A helical minibinder for a death-on-curing family toxin

A tryptophan lay on a helix near the start of our target, its broad ring flanked by glutamates, with a patch of phenylalanines further across the site. The target was a type II toxin-antitoxin system death-on-curing family toxin from Planctomycetota. Every structure and binding outcome here came from computation, and none was measured.

The target sequence: MGIELVLWIHAESIARFGGSEGVRDAGLLASALERPKHRWALAPEPPSIGRLAAAYAFGIARNHPFTDGNKRTAFVVCFAFLARNGWRVEAEPEELYDVFLGLAEGRVDEESLERWLASRLRPHASP

The starting binder, 76 residues long: MERLEEARKRLEKHSGDPEAGFERSLDLIEVIEDAMDEGNLSEEEKEKAREALREVFEAFAKYFKKSKKVAKFFEN

A model of the two together, with the target as the first chain:
Amino acid sequence: MGIELVLWIHAESIARFGGSEGVRDAGLLASALERPKHRWALAPEPPSIGRLAAAYAFGIARNHPFTDGNKRTAFVVCFAFLARNGWRVEAEPEELYDVFLGLAEGRVDEESLERWLASRLRPHASP
Amino acid sequence: MERLEEARKRLEKHSGDPEAGFERSLDLIEVIEDAMDEGNLSEEEKEKAREALREVFEAFAKYFKKSKKVAKFFEN
């Protein structure tokens, strides 16, 4: 996913749900978006979709590139990536909340997120 | 931009079903991404893409309204 679309996603999330606007560190945002590319490029075998999705979410949520809305942006980017690759996550909204809050607070690491996603991935009907 | 309008219509068609709306909103993001990746969007086309993205977040809001705890997830 390109950086311009991620910036649009962040801006709309702030406009809709509140919080302070702004990019705290554009370099950290760029690094977060390169994380799944590095996983893909450096792996001896193609990484799972869950591993790449977890890299997106962890990179954004933990690098804190935005003033506010880092966990929201991480969530949207992660799920948009999964859906475009044919996967949906079967979980109740409260479970989604708890996992992404844990990611933002440092209680859930990238590997734990990958395993959580992997156990819940289901086929997504894409047009 | 034809794909964008088709995806917006699909999302609107499911506006009364928060779960289906959530899934169609992710499809709409994919179409927005494809349009931006092709490049050369006019200012009018960019505005339509931003309008579509606002509709995505309306669908997200409906989906997460199922729990007051989860609604706060998107408040901060």
């Amino acid at each position: 996913m390109g950086i311009e679309l991620v910036l649009w996603i962040h801006a709309e999330s702030i406009a809709r749900f509140g919080g302070s606007e702004g990019v705290r560190d554009a370099g950290l945002l760029a690094s977060a978006l390169e994380r799944p590319k590095h996983r893909w490029a450096l792996a001896p075998e193609p990484p799972s979709i869950g591993r790449l999705a977890a890299a997106y979410a962890f990179g954004i949520a933990r690098n804190h590139p935005f003033t506010d809305g880092n966990k929201r942006t991480a969530f949207v980017v992660c799920f948009a990536f999964l859906a475009r690759n044919g996967w949906r996550v079967e979980a109740e909204p409260e479970e989604l909340y708890d996992v992404f809050l844990g990611l933002a607070e440092g209680r859930v690491d990238e590997e734990s997120l990958e395993r959580w996603l992997a156990s819940r991935l289901r086929p997504h009907a894409s047009p | 931009m034809e794909r964008l309008e088709e995806a917006r219509k699909r999302l609107e068609k499911h506006s009364g079903d928060p779960e289906a709306g959530f899934e169609r909103s992710l499809d709409l993001i994919e179409v927005i991404e494809d349009a931006m990746d092709e490049g050369n969007l006019s200012e009018e086309e960019k505005e339509k893409a931003r309008e579509a993205l606002r509709e995505v977040f309306e669908a997200f809001a409906k989906y997460f309204k199922k729990s007051k705890k989860v609604a706060k997830f998107f408040e901060n």

The binder met the target mainly through its second, third and fourth helices. Each design was built on and compared with the reference, the best design so far, initially this starting binder. Mutations always refer to the binder.

Arg50His/Arg54Tyr was expected to leave affinity about the same. Both third-helix arginines had formed salt bridges with target Glu12. His50 kept the contact with target Trp8, and Tyr54 lay against target Glu12 and Arg16, so the bridges seemed dispensable, at least with this packing in place.

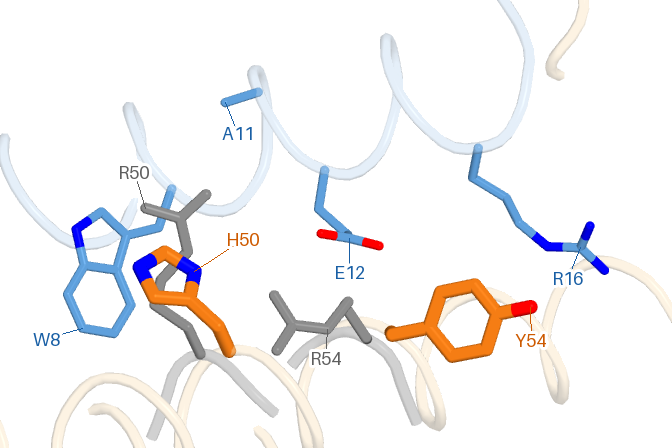
Arg50His/Arg54Tyr near target Trp8, Glu12 and Arg16, with old side chains gray, new ones orange and target residues blue. The close-ups each come from a single predicted structure, whose polar contacts are dashed; the description keeps to bonds found in a majority of the models.

For Arg24Tyr/Lys48Glu/Ser67Pro, predicted affinity also held steady. Hydrogen bonds from Arg24 to the backbone of target Ala125 and from loop residue Ser67 to target Glu94 disappeared, while position 48 had no lasting contact either way. Such peripheral bonds probably gained little over bonds to water.

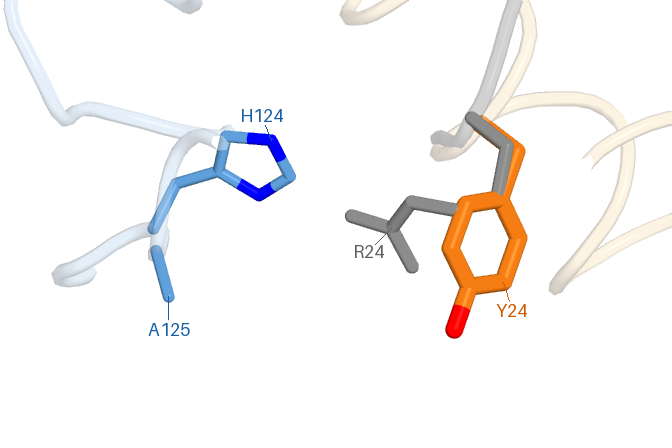
Arg24Tyr beside target His124 and Ala125.

Leu26Val/Lys66Trp/Ser67Thr was expected to reduce affinity greatly. On the second helix, Leu26 had touched target Phe79 and Ala83, whereas the shorter valine met Ala83 and Arg84. Trp66, replacing a lysine without steady contacts, reached target Phe17, Phe75 and Val76, and Thr67 lost target Glu94. The binder shifted, pulling its Phe22 off the target's phenylalanines. The bulky tryptophan may have displaced it, but no mutation was tested alone.

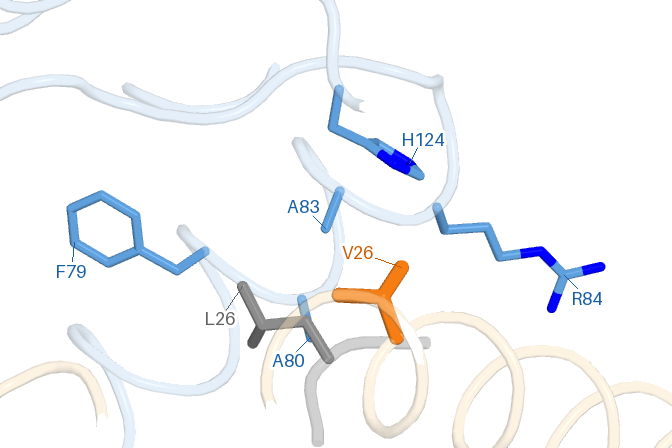
Leu26Val among target Phe79, Ala83 and Arg84.

Little change in affinity was predicted for Phe22Met/Phe73Tyr. Methionine, flexible and nonpolar, preserved packing against target Phe75 and Phe79. On the fourth helix, Tyr73 still touched target Lys71 and Tyr97 but lost Arg72, Phe75 and Phe100. New contacts from binder Tyr63 may have compensated.

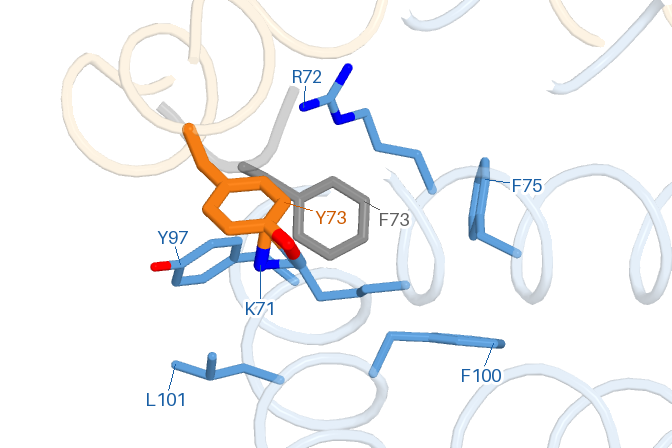
Phe73Tyr near target Lys71, Phe75, Tyr97 and Phe100.

Phe22Val/Val70Phe was likewise expected to be neutral. Val22 fell short of the target's phenylalanines, while the ring at 70 traded target Pro93, Glu94 and Tyr97 for Phe75 and Leu96. Hydrophobic contact gained in one place perhaps offset that lost in another.

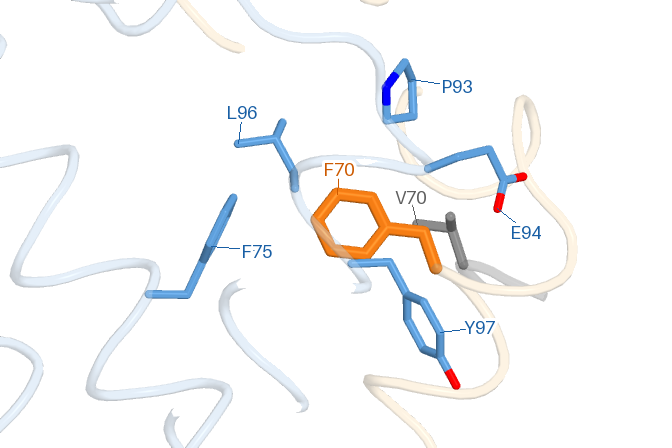
Val70Phe among target Phe75, Pro93, Leu96 and Tyr97.

With Arg50Leu/Phe74Tyr, expected affinity scarcely moved. Leucine gave up the bridge to target Glu12 but stayed on Trp8, again suggesting that the charge was optional. Tyr74, like phenylalanine, rested against target Phe17 and Arg72.

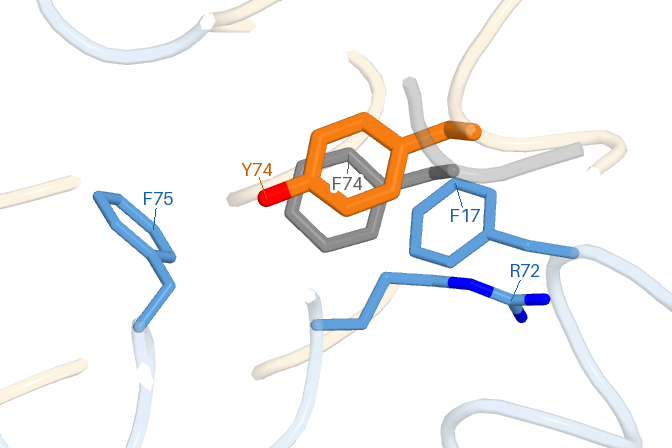
Phe74Tyr beside target Phe17 and Arg72.

Lys69Gly alone made no appreciable difference to predicted affinity. Glycine removed a salt bridge to target Asp98 and only grazed Tyr97, so this fourth-helix lysine apparently contributed little.

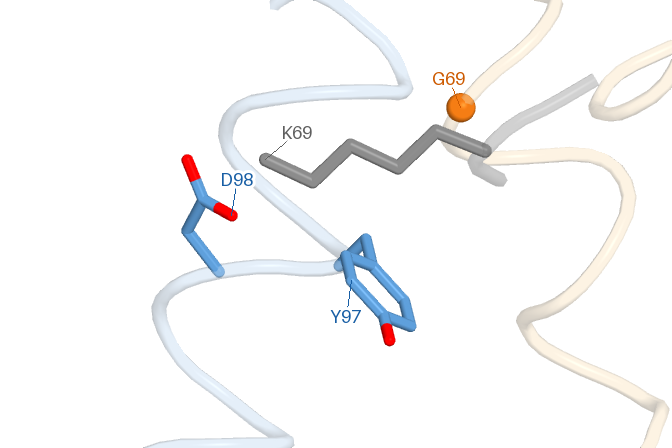
Lys69Gly near target Tyr97 and Asp98.

Glu33Gln/Arg54Lys/Ala61Met was expected to reduce affinity. Neutral Gln33, on the second helix, lost the bridge to target Arg84 and contact with Met1, although binder Asp37 gained a bridge to that arginine. Lys54 no longer bridged to target Glu12, and Met61 stayed on Phe17. Since position 54 had shed its bridge harmlessly before, the lost acid or the added bulk at 61 seemed likelier causes.

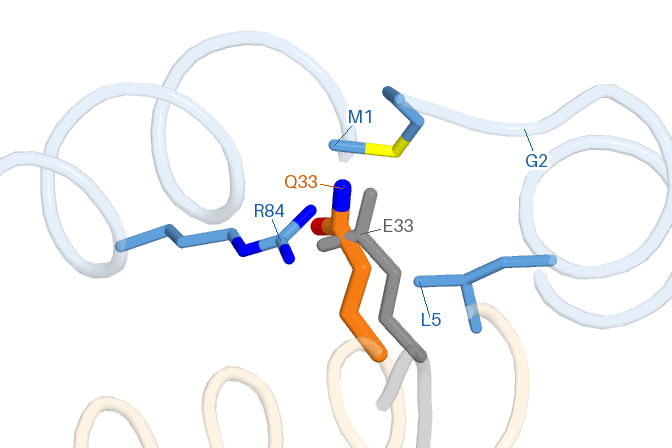
Glu33Gln near target Met1, Leu5 and Arg84.

A large reduction in affinity was predicted for Met36Ala/Phe57Tyr/Phe73Tyr. No reliable complex emerged, so the new contacts were unknown. Met36 had covered target Glu4, Leu5 and Trp8, and Phe57 had sat centrally against target Ile9, Phe17, Val76 and their neighbours. Tyr73 had been tolerated earlier, pointing toward lost packing at 36 or a poorly accommodated hydroxyl at 57.

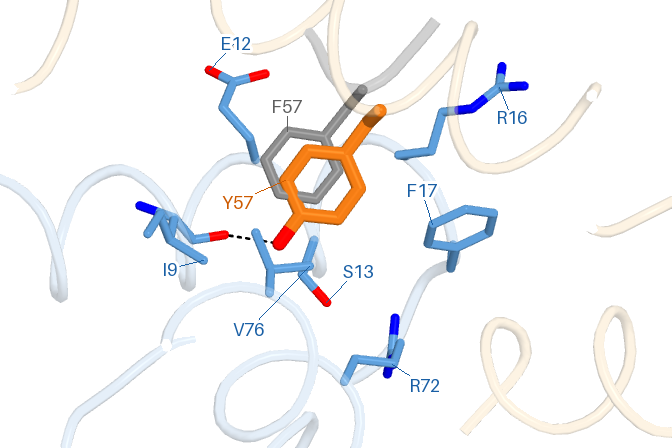
Phe57Tyr among target Ile9, Ser13, Phe17 and Val76.

Lys69Asp/Phe73Tyr was expected neither to enhance nor to reduce affinity. Asp69 exchanged the bridge to target Asp98 for a like charge near Glu94, and Tyr73 again kept only target Lys71 and Tyr97. Water may have screened the repulsion.

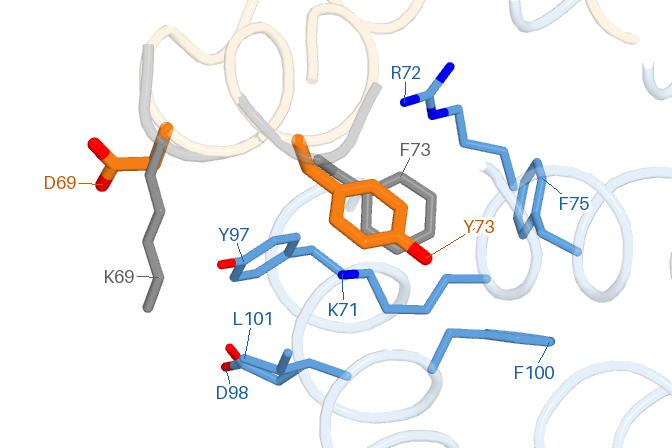
Lys69Asp/Phe73Tyr near target Lys71, Tyr97 and Asp98.

Asp34Tyr/Ala61Pro/Phe73Thr was expected to reduce affinity sharply, and gave no dependable binding arrangement. It removed an acid paired with target Arg84, put a helix-breaking proline opposite target Phe17, and took away the ring that had touched target Phe75, Tyr97 and Phe100. Any of these could have mattered.

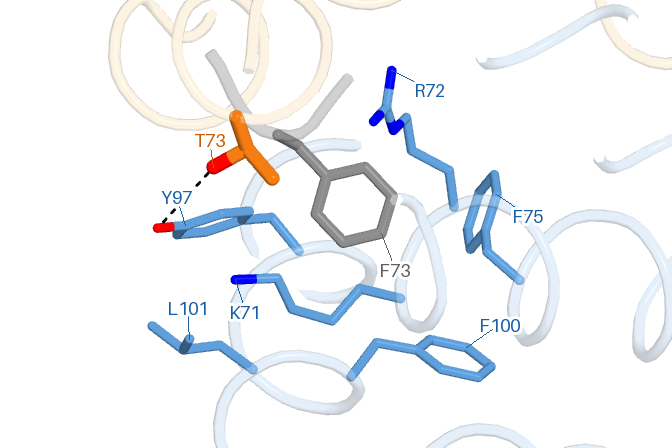
Phe73Thr near target Phe75, Tyr97 and Phe100.

On its own, Phe73Tyr left predicted affinity essentially unchanged. Only target Tyr97 remained in steady contact, so either aromatic ring seemed to serve, and the thinner contacts did not explain the result.

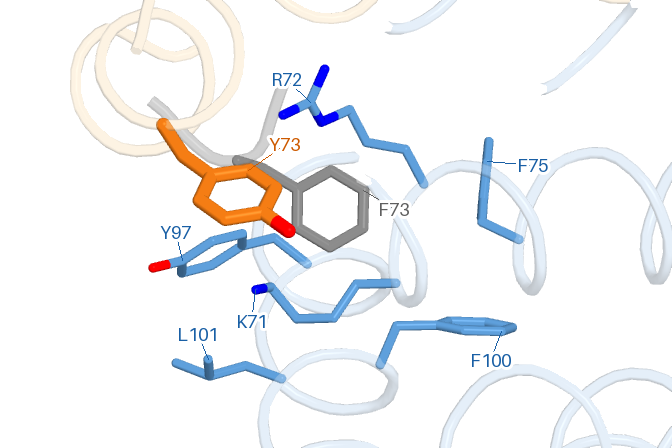
Phe73Tyr beside target Lys71, Tyr97 and Phe100.

Phe57Leu/Phe74Met was expected to enhance affinity, and became the reference. Leu57 released target Ile9 and Arg16 but kept Glu12, Ser13, Phe17 and Val76. Met74 retained target Phe17 and Arg72, adding a backbone hydrogen bond to the latter. Elsewhere, binder Asp37 and Lys46 gained bridges to target Arg84 and Glu4, respectively. Slimmer nonpolar side chains may have let the helices settle better, though neither could be credited separately.

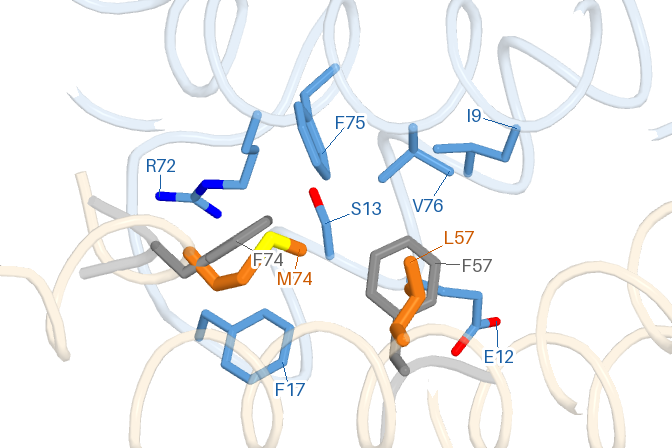
Phe57Leu/Phe74Met around target Ser13, Phe17, Arg72 and Val76.

Predicted affinity fell steeply with Arg50Ala/Leu57Glu/Glu75Met, for which no credible complex was found. Arg50 had touched target Trp8 and Glu12, and binder Glu75 had touched target Phe17. Glu57 would have put a charge into a largely nonpolar contact close to acidic target Glu12, a plausible but unisolated cause.

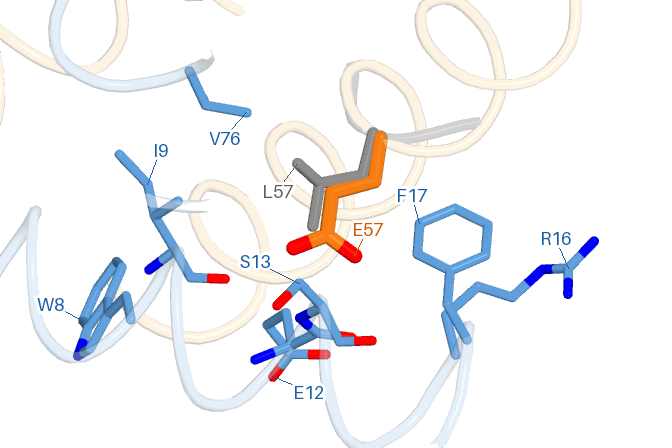
Leu57Glu, laid onto the earlier design's pose, near target Glu12, Phe17 and Val76.

Val70Ala was expected to enhance affinity and was carried into the reference. Alanine kept target Pro93 and Tyr97 while releasing Glu94, and binder Lys69 regained its bridge to target Asp98, lost in the previous reference. Because phenylalanine had also been tolerated here, simple crowding was an incomplete explanation, and alanine's preference for helices may have helped.

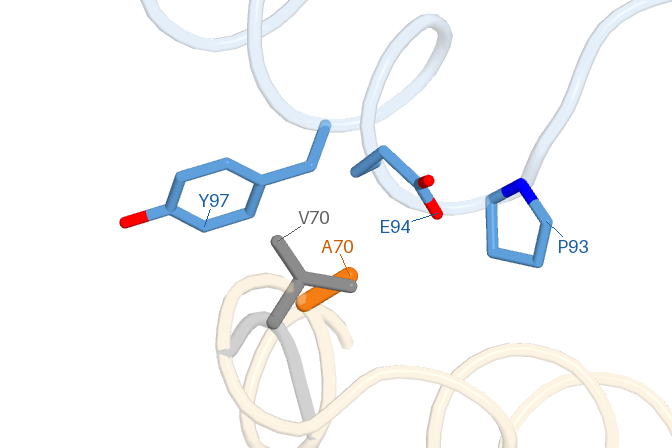
Val70Ala beside target Pro93, Glu94 and Tyr97.

Enhanced affinity was predicted for Ala49His/Glu75Tyr/Asn76Gln, and all three mutations were kept. His49 offered a ring to target Trp8, where alanine had rested. At the binder's tail, two glancing contacts firmed up, as Tyr75 packed against target Phe17 and Gln76 made a backbone hydrogen bond to target Arg72. Fuller coverage of the target's aromatic rings may have contributed, but the shares could not be separated.

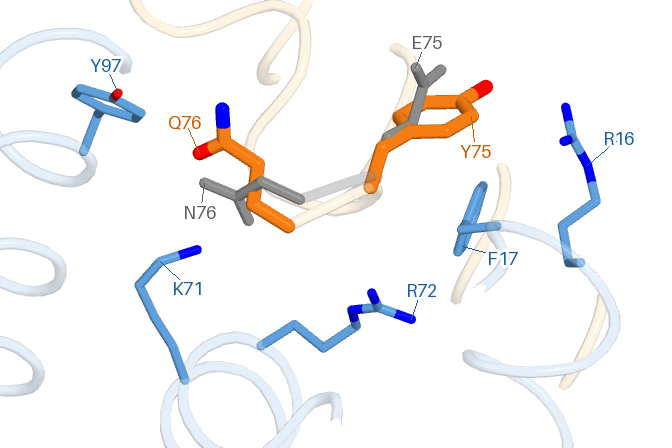
Glu75Tyr/Asn76Gln near target Phe17, Lys71 and Arg72.

That design, Ala49His/Phe57Leu/Val70Ala/Phe74Met/Glu75Tyr/Asn76Gln relative to the start, was the best overall, with a confidently modelled interface and much higher expected affinity.

Its sequence: MERLEEARKRLEKHSGDPEAGFERSLDLIEVIEDAMDEGNLSEEEKEKHREALREVLEAFAKYFKKSKKAAKFMYQ

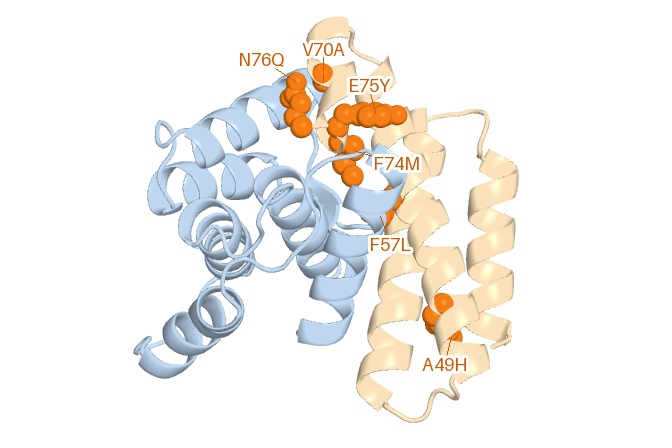
The whole final complex, with the target pale blue, the binder pale orange and side chains differing from the start as orange spheres.

Taken together, the predictions favored broad nonpolar coverage. Target Trp8 was enclosed by binder Met36, His49 and Leu53, and target Phe17 by Leu57, a small Ala61, Met74 and Tyr75. Binder Leu26, Phe60 and Phe64 covered the patch around target Phe75 and Phe79, while alanine at 70 and an aromatic ring at 73 suited target Tyr97. Acids at binder 33, 34 and 37 paired with target Arg84, whereas the bridges from 50, 54 and 69 were replaceable.

The changes to avoid, with the caveat that each was seen only in combination, were a hydroxyl or charge at binder 57, proline or bulk at 61, tryptophan at 66, shortened side chains at 26, 36 or 73, and loss of the acids facing target Arg84.